Client: The target is a winged helix-turn-helix transcriptional regulator from Myroides: MAKSDEKTTKCPAEELLKTLGGKWKVHIIHITEEEPKRFRDYMRLLEGANKQSVSVALKELEEDGFLIKSVIKERPLHIEYSLTERAKLVIPVLDNLYNALQVT

The starting nanobody, numbered sequentially along its chain, is: QVQLVESGGGLVQAGGSLRLSCAASGSTSSIFIMGWYRQAPGKERELVAAIGIAIGSTYYADSVKGRFTISRDNAKNTVYLQMNSLKPEDTAVYYCAALLSPLLPLYWGQGTQVTVSS

Co-folded model of the target and the binder:
């Protein structure tokens, strides 16, 4: 399903903020920046998060093309999440946006 | 639909410089972000530098900060990567990538080889 034929006046930055504006999503991306992470790493690092909200955020990030869910071993089951190439490109833009908002 | 063509790669001595170019064609007015990735043999592809097309904000990987500069020429729909003080560790195929929308896959060029001899 290609959106390349549909010209839109939407600001890409606004689209990006709406896509990543859900609970935990930006923080999950930053946590995953240095190396792949397991679900338990997110639970440890996201203060105040519950399993359901983190599970939903991870699923949505995977569906939207920002995370890759990889089965490393099946016995015992070992699943890791890593950033897609798209997410790696997007992070610098998010960091610049946050820096701009902090200046005032 | 966007097509990306890299050029400017080659063989260079350590300490030397190269300038890579990535020319975009097609529906280029929609390009949001462009970036350079690289992949050395046996290693994962890594983001090297990125630039926001409208705002001009830039990003650099720690391994290239101070040595590489990304820039843009919007009139030519071209992004450049100036690579200075090159090291053998910079040897890789360099790929240009473009993002048109956060929800669309990246567009990729075919890559250009950079080889830095010691």
């Amino acid at each position: 399903m290609a959106k390349s034929d549909e010209k839109t006046t939407k600001c890409p930055a606004e689209e990006l903020l709406k896509t990543l504006g859900g609970k935990w999503k930006v923080h999950i991306i930053h946590i995953t920046e240095e190396e792949p992470k397991r679900f338990r790493d997110y639970m440890r690092l996201l203060e105040g998060a519950n399993k359901q909200s983190v599970s939903v955020a991870l699923k949505e990030l995977e569906e939207d093309g920002f995370l890759i869910k990889s089965v490393i071993k099946e016995r015992p089951l070992h699943i890791e999440y890593s950033l897609t190439e798209r997410a790696k490109l997007v992070i610098p833009v998010l960091d610049n946006l946050y820096n701009a908002l902090q200046v005032t | 639909q966007v097509q990306l063509v890299e050029s400017g790669g080659g063989l260079v001595q350590a300490g030397g410089s190269l300038r890579l170019s990535c020319a975009a064609s097609g529906s280029t007015s929609s390009i949001f972000i462009m970036g350079w990735y690289r992949q050395a043999p046996g290693k994962e592809r890594e983001l090297v530098a990125a630039i926001g097309i409208a705002i001009g904000s830039t990003y650099y990987a720690d391994s290239v900060k101070g040595r590489f500069t990304i820039s843009r020429d919007n009139a030519k729909n071209t992004v450049y990567l100036q690579m200075n003080s090159l090291k053998p560790e910079d040897t890789a195929v360099y790929y240009c990538a473009a993002l048109l929308s956060p929800l669309l896959p990246l567009y990729w060029g075919q890559g250009t080889q950079v080889t830095v001899s010691s």

Consultant: Every structure and outcome here is a computed prediction, not a measurement.

Client: The first trial is F32->W, in the binder's CDR1. What happens?

Consultant: F32 has no contacts to describe, because the starting design cannot be reliably placed on the target. The variant is superior by the score and becomes the template, the best design so far, on which the next change is made. W32 rests against the target's helical residues P12, L16 and V93, so its broad ring probably gives the binder a nonpolar anchor.

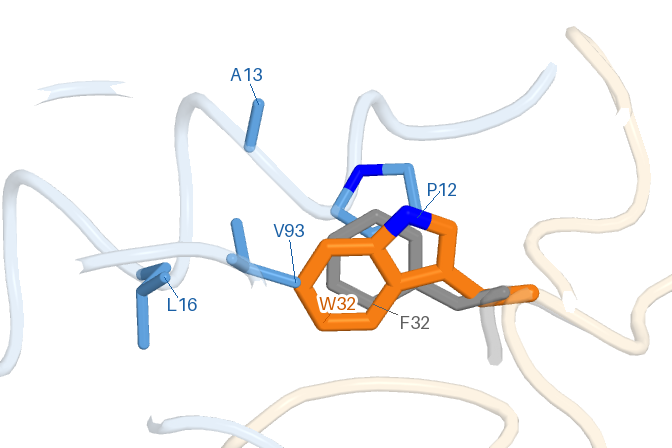
F32->W, with the old side chain in gray, the new one in orange, and target P12, A13, L16 and V93 in blue. Dashes in these pictures mark polar contacts in a single prediction; the discussion ignores those that don't recur across predictions.

Client: What about G52->E, in CDR2?

Consultant: G52 makes no consistent contact with the target. This change is far superior by the score and joins W32 in the template. Yet E52 only grazes target V93, and binder S101 loses its hydrogen bond to target E15. The contacts do not explain the gain.

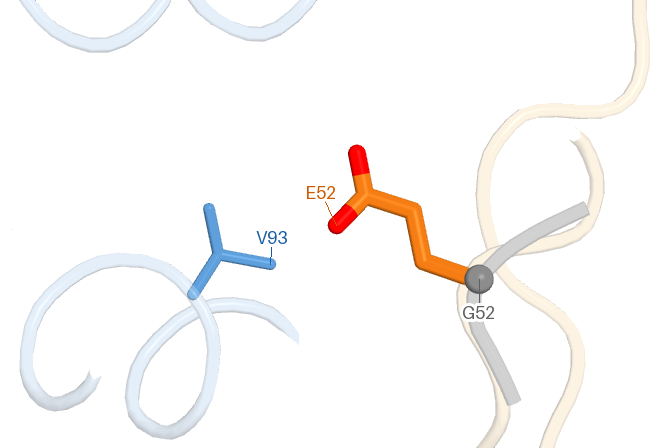
G52->E beside target V93.

Client: How does I33->T fare in CDR1?

Consultant: I33 lies against L89, V90 and V93 on a target helix. Threonine is inferior by the score, so isoleucine stays. T33 keeps only L89, although binder L103 picks up target F66. A smaller, more polar side chain probably covers this hydrophobic stretch less well.

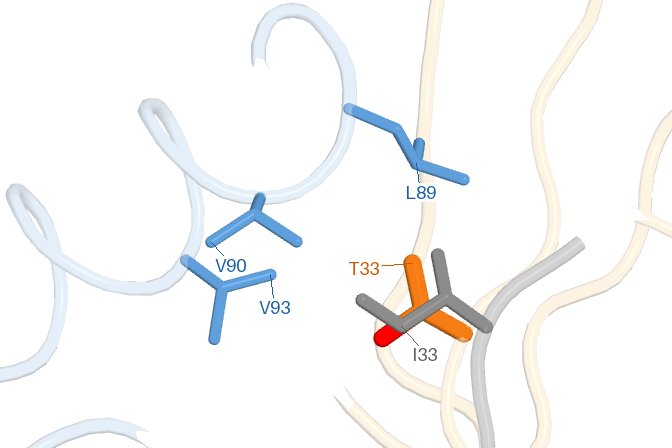
I33->T with target L89, V90 and V93.

Client: And E52->W, in CDR2?

Consultant: E52 has just its light touch on target V93. By the score, tryptophan is far inferior, and the template keeps glutamate. W52 does pack against target P92 and V93, so added contact alone does not make a better design. Its bulk or the lost charge may matter, but the cause is unclear.

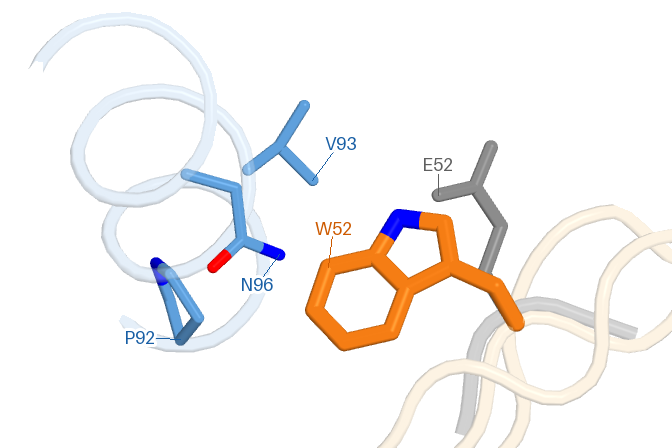
E52->W near target P92, V93 and N96.

Client: What does P105->G do in CDR3?

Consultant: P105 only brushes target R86. The variant is far inferior by the score and is dropped. It has no dependable placement on the target. Proline restricts the backbone whereas glycine frees it, so P105 may serve mainly to hold the loop in shape.

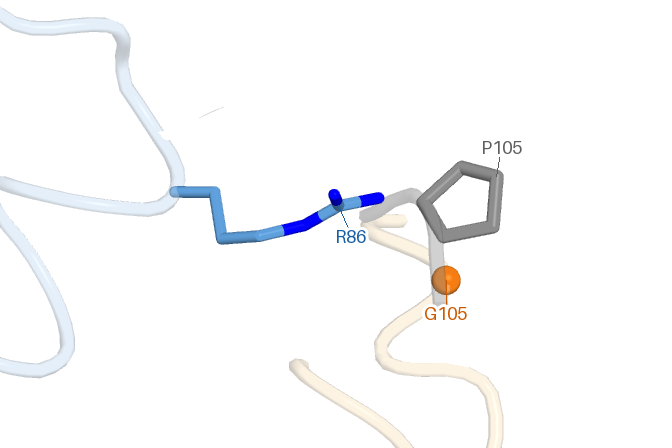
P105->G beside target R86.

Client: What comes of W32->G, in CDR1?

Consultant: In this template, W32 sits against target P12, L16, V90 and V93. Glycine proves far inferior by the score, so W32 remains. The modelled complex becomes uncertain, as might be expected if removing the side chain removes an anchor.

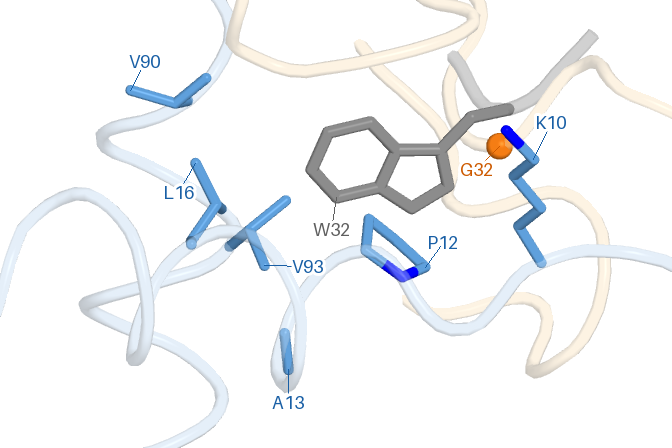
W32->G among target K10, P12, A13, L16, V90 and V93.

Client: How about L106->N, in CDR3?

Consultant: L106 leans on target E85 and R86. Asparagine is far inferior by the score and is not kept. No reliable binding arrangement emerges. Charged residues also have nonpolar carbon stems, and leucine may fit against these better than a short polar amide does.

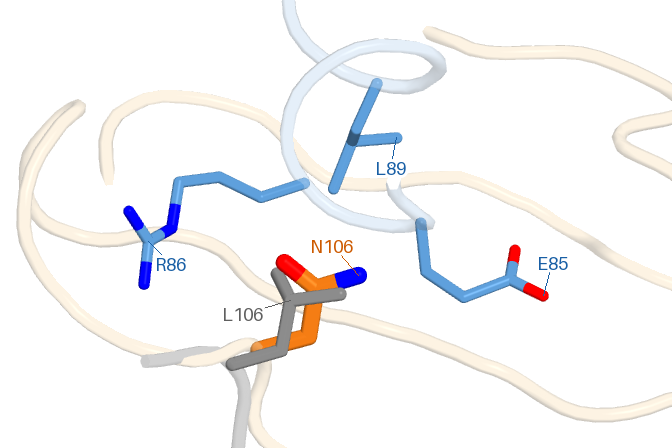
L106->N with target E85, R86 and L89.

Client: In the same loop, what happens with S101->L?

Consultant: S101 lightly touches target T9, P12 and E15. The result is far inferior by the score, and serine stays. L101 presses against target K10, P12 and E15. Binder L103 gains a backbone hydrogen bond to target E15, and binder L104 meets target E15 and F66. However, binder L99 loses target R86, and binder P102 loses target P12 and E15. The larger side chain seems to rearrange CDR3 at the expense of more useful contacts.

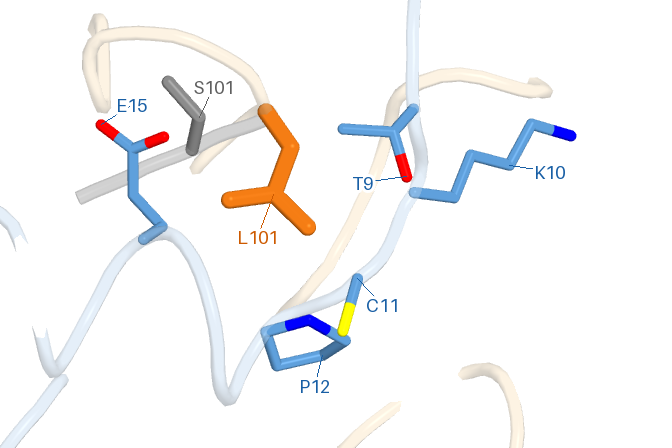
S101->L with target T9, K10, C11, P12 and E15.

Client: And L106->Y, also in CDR3?

Consultant: L106 still rests on target E85 and R86. By the score, tyrosine is far inferior, leaving the template as it is. The binder's position becomes unresolved. Since both a small amide and a large aromatic ring do poorly, this spot appears to prefer leucine's size and aliphatic character.

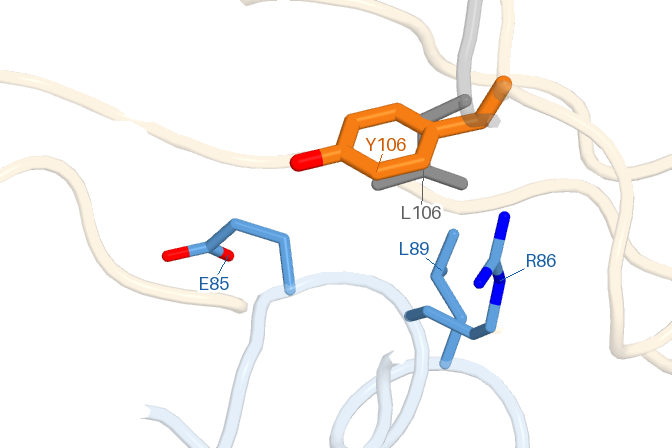
L106->Y with target E85, R86 and L89.

Client: What does W32->L give in CDR1?

Consultant: W32 spans target P12, L16, V90 and V93. The leucine variant is far inferior by the score and is set aside. L32 contacts target K10, P12 and E15 instead. Binder P102 shifts from target P12 to T19, and binder L106 gains target L89. Being hydrophobic is apparently not enough, as leucine seems too small to bridge the patch.

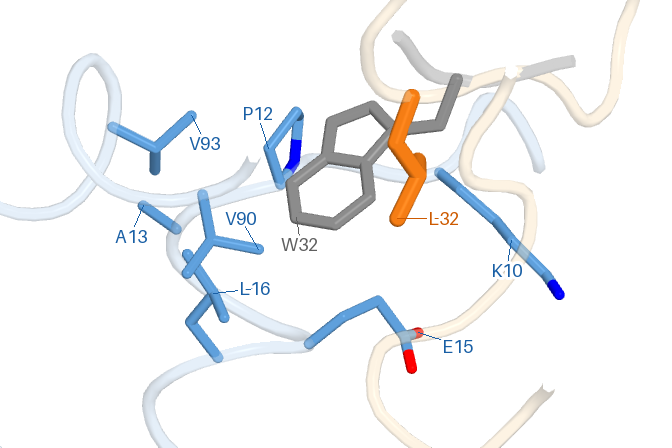
W32->L among target K10, P12, A13, E15, L16, V90 and V93.

Client: Next door, how does I33->W do?

Consultant: I33 covers target L89, V90 and V93. Tryptophan is superior by the score, so the template now carries W32, W33 and E52. W33 lies on target V93 and N96, further along the helix. Elsewhere, binder framework residue E44 forms a salt bridge with target K88, binder S101 regains its hydrogen bond to target E15, and binder L103 adds a backbone hydrogen bond to target R86. The benefit may come from both the larger ring and a better seating of the whole binder.

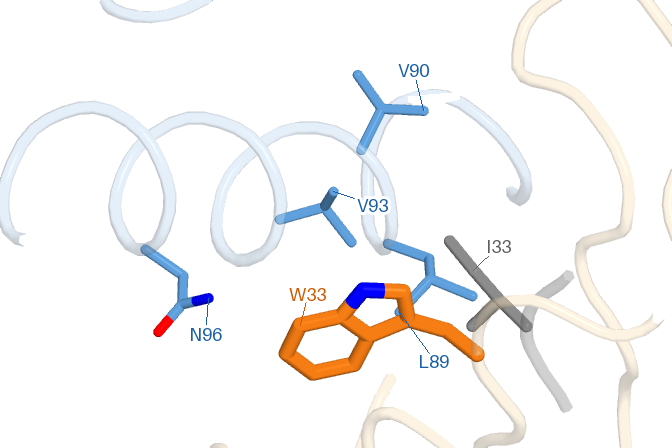
I33->W with target L89, V90, V93 and N96.

Client: What does the CDR3 change S101->L do on this template?

Consultant: Here S101 is hydrogen-bonded to target E15. Leucine is again far inferior by the score and is discarded. This time the binder has no trustworthy placement. Leucine's side chain cannot make that bond, but it also does poorly on the earlier template, which lacks the bond, so bulk is probably part of the problem.

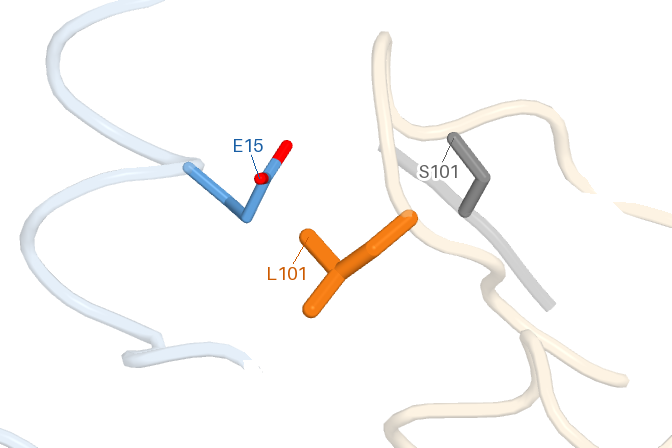
S101->L beside target E15.

Client: What about S57->Y, in CDR2?

Consultant: S57 just reaches target N96. The change is inferior by the score, and serine is retained. Y57 makes fuller contact with N96, and binder W33 gains target L89. These added contacts do not account for the decline.

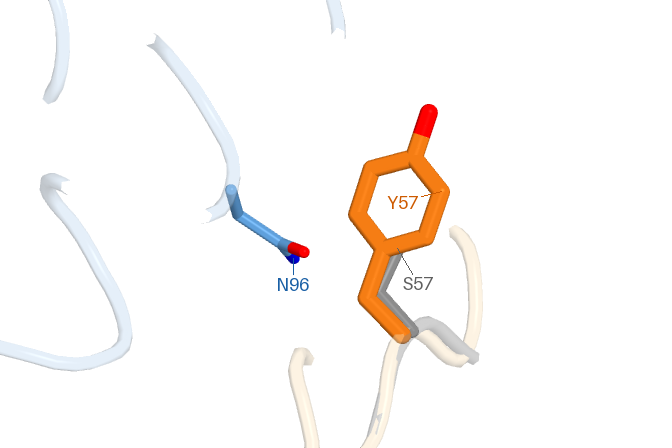
S57->Y beside target N96.

Client: How does W32->F turn out in CDR1?

Consultant: W32 now contacts target P12, A13, L16, V93 and L97. Restoring phenylalanine is far inferior by the score, so tryptophan stays. Even with W33 and E52 present, the binder cannot be placed with confidence. A single aromatic ring seems unable to stand in for the larger indole.

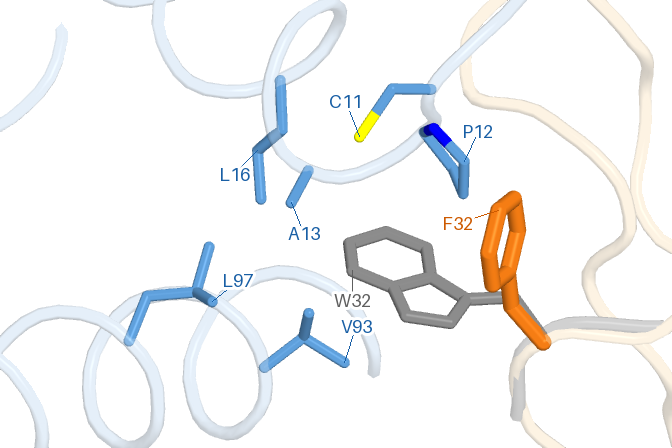
W32->F, with the variant laid onto the template's pose, among target C11, P12, A13, L16, V93 and L97.

Client: And L103->M, in CDR3?

Consultant: L103 rests against target T19 and D64, and its backbone hydrogen-bonds to target R86. The two designs are about level by the score, and the template keeps leucine. M103 retains T19 and D64 and adds target E15 and F66, but lacks the bond to R86. Methionine, similar in size and also nonpolar, plausibly makes an even trade.

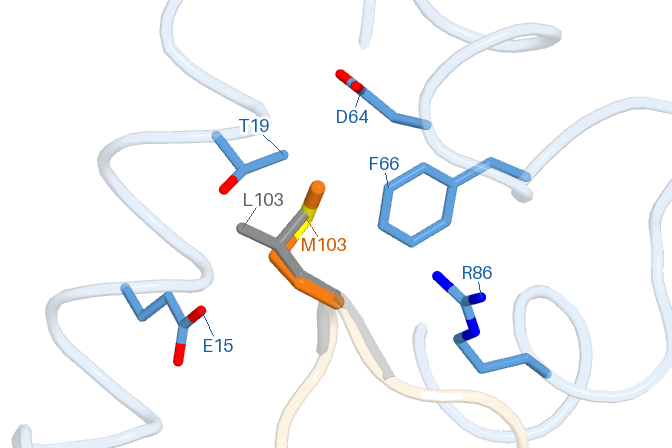
L103->M with target E15, T19, D64, F66 and R86.

Client: What is the result of W32->V, in CDR1?

Consultant: W32 occupies the patch formed by target P12, A13, L16, V93 and L97. Valine comes out far inferior by the score and is not adopted. The prediction gives no clear arrangement of the complex. A short, branched side chain presumably lacks the reach, in keeping with glycine, leucine and phenylalanine here.

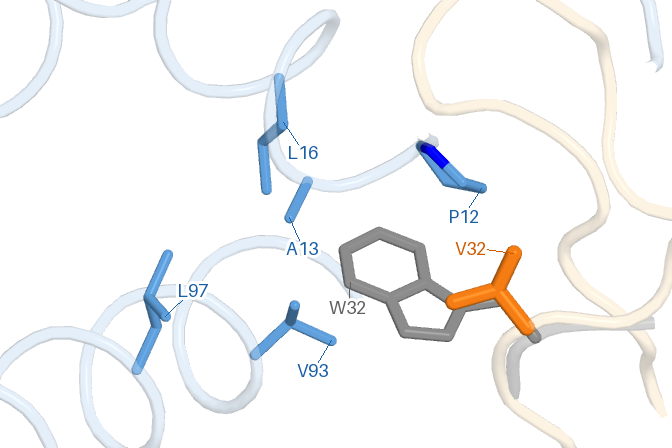
W32->V among target P12, A13, L16, V93 and L97.

Client: How does L103->G fare in CDR3?

Consultant: L103 touches target T19 and D64 and makes its backbone bond to target R86. By the score, glycine is far inferior, so the template is unchanged. Where the binder sits is no longer clear. Since methionine is tolerated, the position probably needs a sizeable nonpolar side chain, and glycine may also loosen the loop.

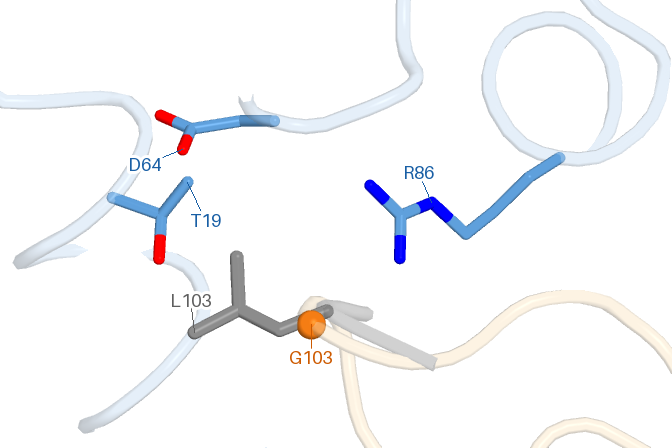
L103->G with target T19, D64 and R86.

Client: Which design is best overall?

Consultant: The one carrying F32->W, I33->W and G52->E. It is far superior to the start by the score, and its interface is predicted with confidence. Its sequence is: QVQLVESGGGLVQAGGSLRLSCAASGSTSSIWWMGWYRQAPGKERELVAAIEIAIGSTYYADSVKGRFTISRDNAKNTVYLQMNSLKPEDTAVYYCAALLSPLLPLYWGQGTQVTVSS

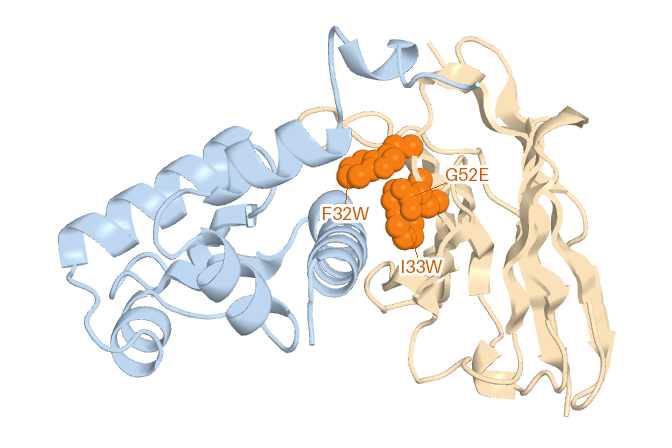
The whole final complex, with the target in pale blue, the binder in pale orange, and the side chains that differ from the start as orange spheres.

Client: So what does this target want from a binder?

Consultant: The predictions favor broad aromatic cover of its helices. Binder position 32 wants tryptophan, against target P12, A13, L16, V93 and L97. At binder position 33, tryptophan on target V93 and N96 is preferred to isoleucine, and isoleucine to threonine. Glutamate is favored at binder position 52, for reasons the contacts leave open.

In CDR3, they favor a small polar S101 by target E15, leucine or methionine at 103 against target T19 and D64, proline at 105, and leucine at 106 against target E85 and R86. The backbone of binder residues 102 to 104 hydrogen-bonds to target R86, so the loop's shape probably matters as well.

The modelled interface also uses binder Y37, R45 and W108 at target E85, binder E44 and R45 at target K88, and binder L47, Y59 and L99 around target R86, L89 and P92, though no trial changes these.

The predictions argue against shrinking binder residue 32, putting glycine at 103 or 105, swapping leucine 106 for asparagine or tyrosine, and placing bulky hydrophobic side chains at 52, 57 or 101, even when they touch more of the target.